# Mutating a minibinder against a sand fly HE1 protein

The target is the putative major epididymal secretory protein HE1 from Phlebotominae, or possibly one domain of it.

Target sequence: MLRYLILAAFIPAILATEGVTTCAAGHDSPIQVTVEGCPVAPCDITLGGEAIMRVVFQAYQDIPSFSPRTIAFLLGIPVPYTLPPEIVNHACDHLEDGECPIPYGTVVTYVFRLPVGPNYPPTNNLQIELSLMDPSNNVINCVRVPINAVP

Starting binder sequence: SSEERKRLIRQFVRDLREKFPRLARIVRREVLRRVLNLPSSSEKRREFIRVLREILRDNPDLSLNEATQVDAMIRVAEEISDDELEELVRVLA

The predicted pose of the binder on its target:
Amino acid sequence: MLRYLILAAFIPAILATEGVTTCAAGHDSPIQVTVEGCPVAPCDITLGGEAIMRVVFQAYQDIPSFSPRTIAFLLGIPVPYTLPPEIVNHACDHLEDGECPIPYGTVVTYVFRLPVGPNYPPTNNLQIELSLMDPSNNVINCVRVPINAVP
Amino acid sequence: SSEERKRLIRQFVRDLREKFPRLARIVRREVLRRVLNLPSSSEKRREFIRVLREILRDNPDLSLNEATQVDAMIRVAEEISDDELEELVRVLA
């Protein structure tokens, strides 16, 4: 009991990025989201670079495979962004501590890379909505991450 | 500001037409047929969201990127003001 409390306090409190939010009502959230190098949102991402996000989630049903879906919003309005196909199509290869199929009840960590092309305009206060989608296009979970795309 | 959001809405529709012309045609047709002439913003919002959900259901051959645009439209339609909804419907038509 006491040892678990100490470990829980160190691991979740230190690793989670502050300022990530839930998506629309009715969607599950990941257990934890950590953006590398970003203890507090909004997270700066250099144009031509990428953000690396660790998404910890529990499978509430058997998940044979999954894909990331990203929508970028400015002031609540979608702006153009498209994930590269290699990121969309190979999500199961980027589980840090598991593999697909993910059995019901399993907790896994997905390492998601969000590339930001060098030709995008510098933009403050984008909301990046990351959804993990099952093969039937149901939302497994969803999170919003505030970012700045900086030169 | 509401004017800045309307400008972004118009840009979103231009990008949709340029990058996803088949999807844009499907959406335009259904908006003209079922949404544009409804008498209130509340009715337009409700019917527009229904139209978008039906597009996802009835077009299983949509690419992931196309389905993402439909989901983005549903999300924005749920959250924007009546005035902004009217602008979105107007420019999609």

All structures and effects described here are computed by a structural model and have not been checked by experiment.

## Trial 1: R75K

The first parent is the starting binder. Its Arg75, on helix 4, forms a salt bridge with target Glu129 but also lies near the like-charged target Arg69 and Arg144. What is the predicted consequence of R75K for binding?

Prediction: Binding is essentially unaltered, and the parent stays.

Lys75 keeps the salt bridge, rests against target Ile71 and Phe73, and is no longer close to Arg144. It remains near Arg69, however. Exchanging one positive side chain for another probably leaves the electrostatic balance much as it was.

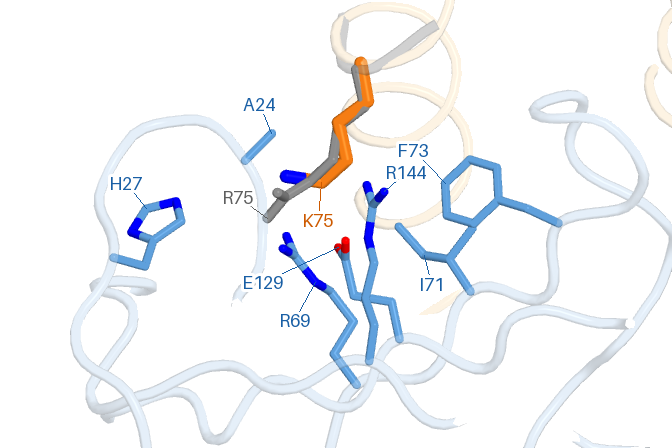
R75K, with the old side chain in gray, the new one in orange and target residues, including Arg69, Glu129 and Arg144, in blue. These views use one predicted model apiece and draw its polar contacts as dashes; the text goes by what most predictions agree on, which may be fewer bonds.

## Trial 2: I9N+K19E

On binder helix 1, Ile9 lies against target Ile77, while Lys19 only grazes target Pro80. Does I9N+K19E improve predicted binding?

Prediction: No, it binds far worse, and the parent stays.

The model cannot place this variant reliably, so its contacts are unknown. Polar asparagine is plausibly a poor partner for the hydrocarbon side chain of Ile77, but the charge reversal at position 19 may also contribute.

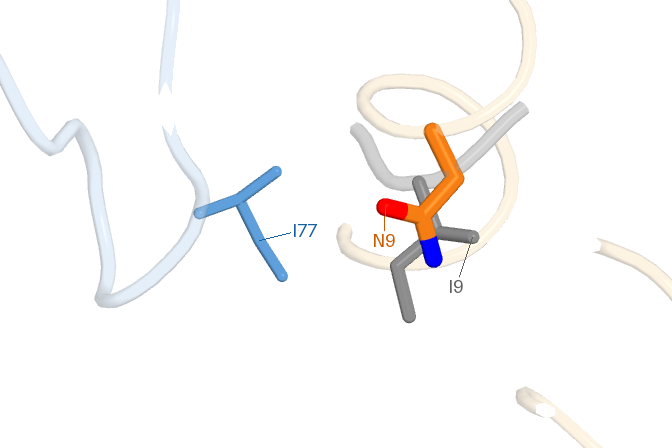
I9N, shown with target Ile77.

## Trial 3: R5S+I80L

Arg5 of binder helix 1 lies along target Leu75 and Ile77. Binder Ile80, in a loop, just brushes Ile77. Is R5S+I80L expected to enhance affinity, reduce it or leave it unchanged?

Prediction: It sharply reduces affinity, and neither mutation is kept.

No dependable binding arrangement emerges. Arginine has a long nonpolar stem that can cover hydrophobic residues, and serine is probably too short to do the same. I80L looks milder, but its effect cannot be separated.

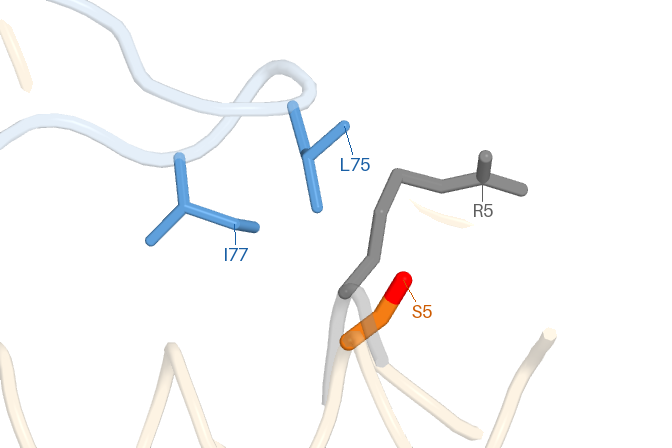
R5S, shown with target Leu75 and Ile77.

## Trial 4: L8D+E79L

Leu8 of binder helix 1 nestles against target Leu74, Leu75 and Ile77. Glu79 of helix 4 makes a salt bridge with target Arg144. How does L8D+E79L fare against the parent in the model?

Prediction: It fares far worse, so the parent is retained.

The variant's position on the target is uncertain. Either mutation could be responsible: aspartate brings a charge to a hydrophobic loop, where shedding water is costly, and leucine cannot pair with Arg144.

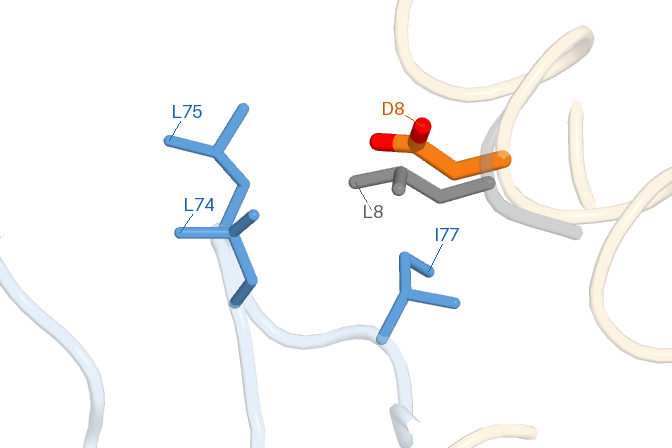
L8D, with the variant laid onto the parent's pose beside target Leu74, Leu75 and Ile77.

## Trial 5: E4N+D71Q

Glu4 of binder helix 1 touches target Leu75. Asp71 of helix 4 sits against target Arg69 and forms a salt bridge with it. Is E4N+D71Q bad news for predicted binding?

Prediction: Yes, binding suffers greatly, and the parent stays.

The modelled complex is too uncertain to read contacts from. Glutamine can form hydrogen bonds but lacks the charge that attracts Arg69, which is one likely cost. The shorter Asn4 might also cover Leu75 less well.

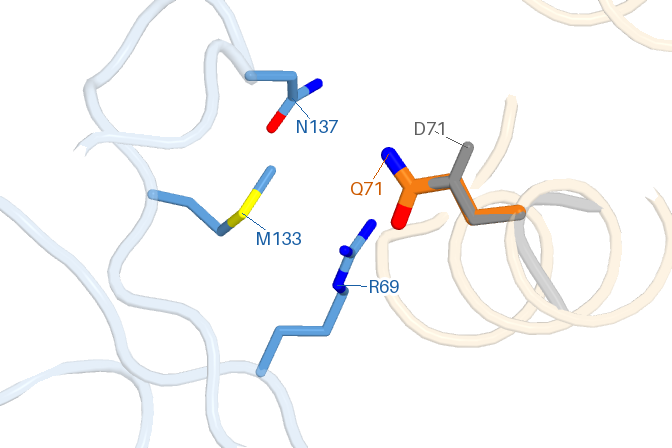
D71Q, with the variant laid onto the parent's pose beside target Arg69, Met133 and Asn137.

## Trial 6: I9M+T68Y

Binder Ile9 contacts target Ile77, and Thr68 of helix 4 fits against target Arg69 and Ile71. Suppose the binder carries I9M+T68Y. Does the model give a gain, a loss or no real change in binding?

Prediction: A large loss, and both mutations are dropped.

The model finds no convincing placement. Methionine keeps position 9 nonpolar, though with a different shape, while tyrosine may be too bulky for the space that threonine fills. Neither explanation is tested alone.

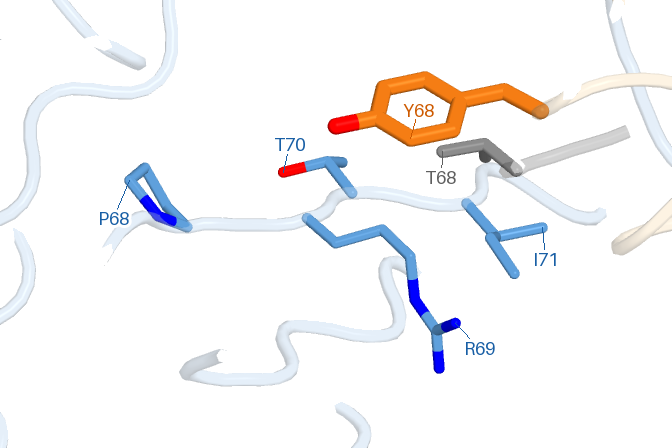
T68Y, shown with target Pro68, Arg69, Thr70 and Ile71.

## Trial 7: L8A+F48L

Binder Leu8 meets target Leu74, Leu75 and Ile77, whereas Phe48 of helix 3 has no consistent contact with the target. What does L8A+F48L do to predicted binding?

Prediction: Binding is reduced, and the parent stays.

There is no trustworthy pose to inspect. Alanine probably leaves much of the hydrophobic loop uncovered. Together with L8D, this hints that position 8 needs nonpolar bulk, although F48L could be acting through the binder's own fold.

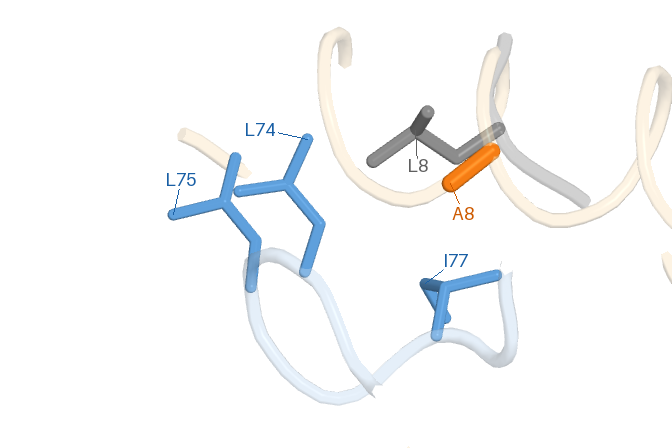
L8A, with the variant laid onto the parent's pose beside target Leu74, Leu75 and Ile77.

## Trial 8: E79Q

Binder Glu79 pairs with target Arg144, and E79Q keeps its size while removing its charge. Is the variant predicted to bind better?

Prediction: No, it binds worse, so Glu79 stays.

The variant cannot be positioned with confidence, but here a single mutation is responsible. The natural inference is that this parent benefits from a negative charge facing Arg144, which also fits the result with E79L in trial 4.

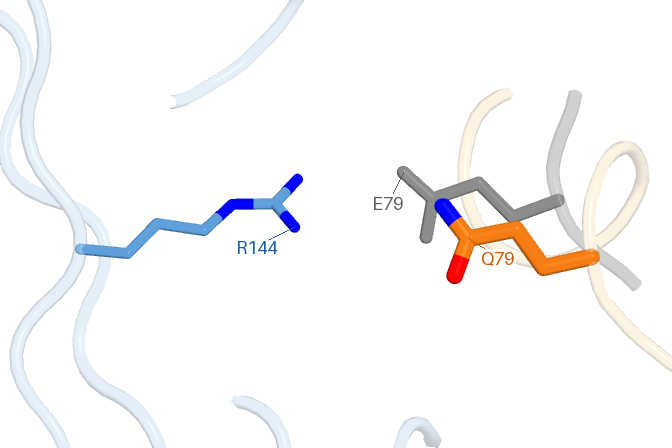
E79Q, shown with target Arg144.

## Trial 9: D15V+T68Q

Asp15 of binder helix 1 makes only glancing contact with target Pro80, and binder Thr68 rests on target Arg69 and Ile71. Is D15V+T68Q predicted to be affinity-enhancing, affinity-reducing or neutral?

Prediction: Affinity-reducing, and the parent is unchanged.

The new contacts cannot be established. Glutamine, like tyrosine, is longer than threonine, so position 68 may suit a compact residue. Valine is also less favorable in a helix than many residues, leaving the cause open.

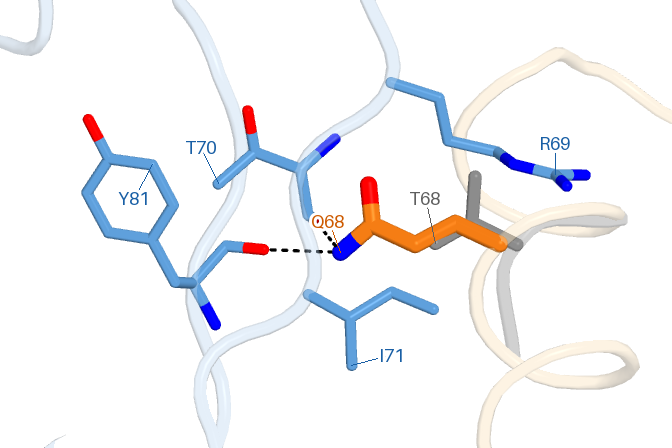
T68Q, shown with target Arg69, Thr70, Ile71 and Tyr81.

## Trial 10: K19Q+V76M

Binder Lys19 skims target Pro80, and Val76 of helix 4 touches target Pro78. How does K19Q+V76M compare with the parent in predicted binding?

Prediction: It fares far better and becomes the new parent.

Met76 keeps the contact with Pro78 and also reaches target Ile77. Gln19 stays peripheral, grazing target Pro80 and Thr82. The longer, flexible methionine plausibly fits the hydrophobic loop more fully, but the gain belongs to the pair, since neither mutation is tried alone.

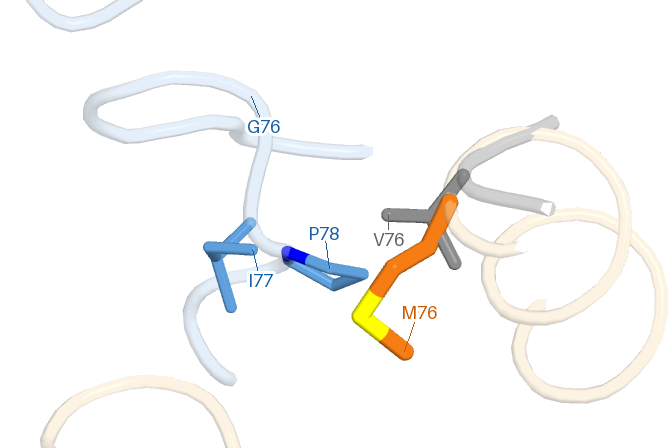
V76M, shown with target Gly76, Ile77 and Pro78.

## Trial 11: L64Y

In the new parent, Leu64 of binder helix 4 is only in light contact with target Ser67, Pro68, Val88, Met133 and Asn137. Does L64Y harm predicted binding?

Prediction: No, binding rises greatly, and L64Y joins the parent.

Tyr64 settles against target Arg69 and Val88 and hydrogen-bonds to the backbone of target Pro68 and Arg69. An aromatic ring with a polar tip seems to fill a site that leucine occupies loosely.

Elsewhere, binder Arg75 is no longer close to target Arg69, which may ease repulsion. The gain comes despite binder Asp15 losing contact with target Pro80, and binder Thr68 with target Ile71.

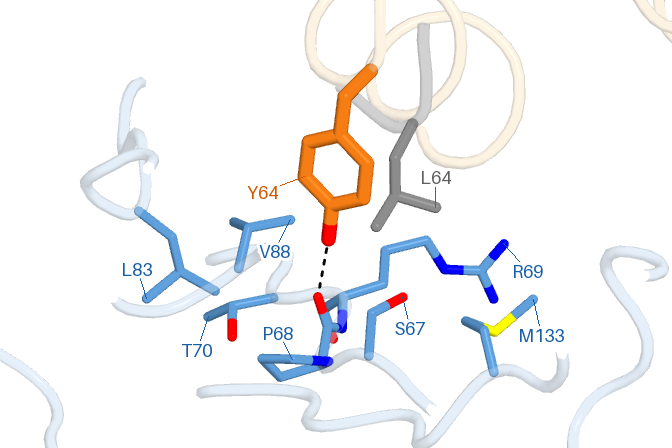
L64Y, shown with target residues including Pro68, Arg69 and Val88.

## Trial 12: Y64W+R75E

Binder Tyr64 holds the backbone hydrogen bonds and the contacts with target Arg69 and Val88 just described. Binder Arg75 touches target Phe73 and pairs with target Glu129, but remains near target Arg144. Does Y64W+R75E bring a predicted gain, a loss or no real change?

Prediction: A gain, and both mutations are carried forward.

Trp64 spreads across target Ser67, Pro68, Arg69, Val88 and Met133, keeping the hydrogen bond to the Pro68 backbone but losing the one to Arg69. Glu75 still touches Phe73 and now forms salt bridges with Arg69 and Arg144, at the price of lying near the like-charged Glu129. Binder Asp15 and Thr68 regain their lost contacts, and binder Asn65 meets target Thr82.

The broader ring may help, and so may the charge reversal, which unlike R75K complements the target's arginines. Their shares are unknown.

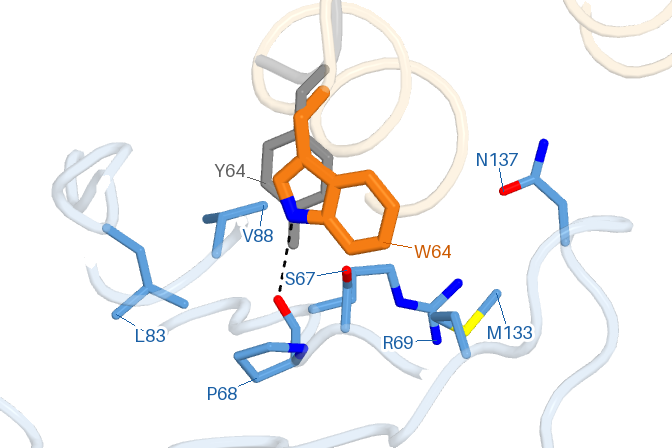
Y64W, shown with target residues including Ser67, Pro68, Arg69, Val88 and Met133.

## Trial 13: W64P+T68E

Binder Trp64 covers the patch around target Pro68, Val88 and Met133, while binder Thr68 contacts target Arg69 and Ile71. What is the predicted effect of W64P+T68E on binding?

Prediction: Binding is reduced, and the parent stays.

Pro64 touches only target Asn137, giving up the tryptophan's broad contact and hydrogen bond. Glu68 keeps threonine's partners but forms no salt bridge with Arg69. Binder Glu75 picks up target Ala24, while binder Leu8, Asp15 and Asn65 lose target Leu75, Pro80 and Thr82, respectively. Removing the aromatic ring is a likely cause, though T68E may contribute.

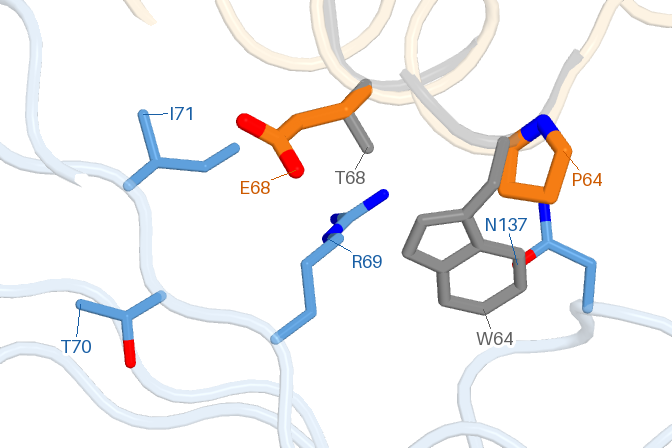
W64P+T68E, with the old binder laid onto the new pose beside target Arg69, Thr70, Ile71 and Asn137.

## Trial 14: N65M+M76W

On binder helix 4, Asn65 touches target Thr82, and Met76 lies against target Ile77 and Pro78. Does N65M+M76W strengthen predicted binding?

Prediction: No, it binds far worse, and both mutations are discarded.

Met65 still touches Thr82. Trp76 keeps Ile77 and Pro78 and adds a hydrogen bond to the backbone of target Gly76. However, binder Arg5 and Ile9 lose Ile77, and binder Thr68 loses target Ile71. The rigid ring may wedge helix 1 away from the loop, costing more than the new bond provides, although an effect of N65M cannot be excluded.

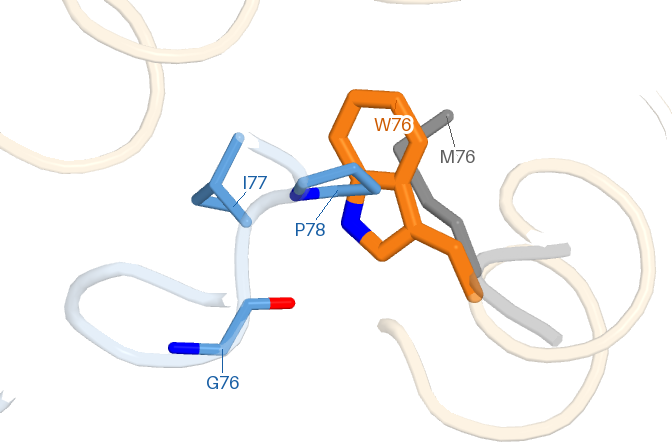
M76W, shown with target Gly76, Ile77 and Pro78.

## Trial 15: F12Q

Phe12 of binder helix 1 rests on target Pro78. Is F12Q expected to enhance affinity, reduce it or make no difference?

Prediction: It greatly reduces affinity, so Phe12 stays.

Gln12 touches target Val79 instead of Pro78. Binder Thr68, Gln69 and Ala72 gain contact with target Pro80, while binder Glu4, Asp15 and Thr68 lose target Leu75, Pro80 and Ile71, respectively. Aromatic rings stack well on proline, and without that pairing the interface appears to slip.

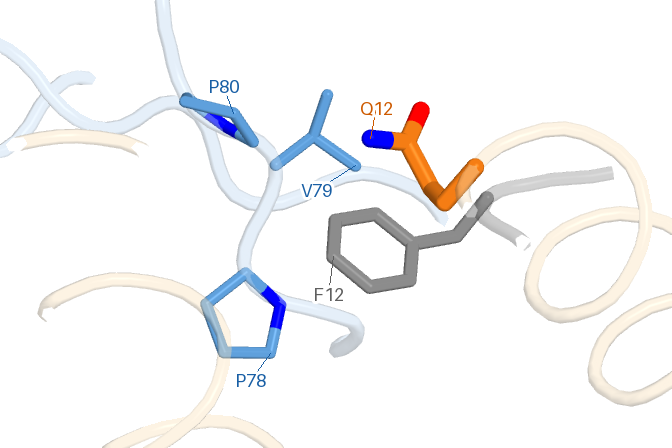
F12Q, shown with target Pro78, Val79 and Pro80.

## The best design

The best design comes from trial 12 and differs from the start by K19Q+L64W+R75E+V76M. It is predicted to bind far better than the starting binder, and its interface is modelled with confidence.

Final binder sequence: SSEERKRLIRQFVRDLREQFPRLARIVRREVLRRVLNLPSSSEKRREFIRVLREILRDNPDLSWNEATQVDAMIEMAEEISDDELEELVRVLA

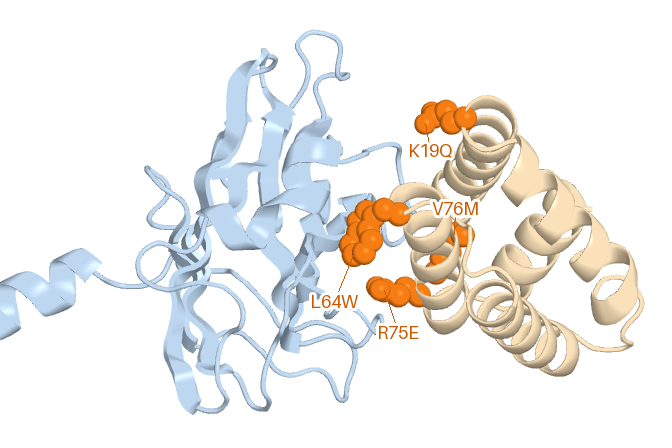
The final complex, with the target in pale blue, the binder in pale orange and the side chains that differ from the start as orange spheres.

## What this target wants from a binder

The predictions favor nonpolar cover for the target loop from Leu74 to Pro78. Binder helix 1 supplies it through Leu8, Ile9, the stem of Arg5 and the ring of Phe12, whose importance is shown by a single mutation. Helix 4 adds Ala72 and a flexible Met76.

At binder position 64, they favor a large aromatic side chain that can lie against target Arg69 and Val88 and donate a hydrogen bond to the Pro68 backbone. Tyrosine gives a large predicted gain by itself, and tryptophan serves in the best design.

Facing target Arg69 and Arg144, they favor acidic residues, here binder Asp71 and Glu75. Glu79 matters in the starting binder, although its salt bridge is not among the final contacts.

The predictions argue against polar or shortened replacements in the hydrophobic face of helix 1, neutralizing the acids of helix 4, proline at position 64, longer residues at 68 and tryptophan at 76. Apart from F12Q and E79Q, these warnings rest on paired mutations and are correspondingly less certain.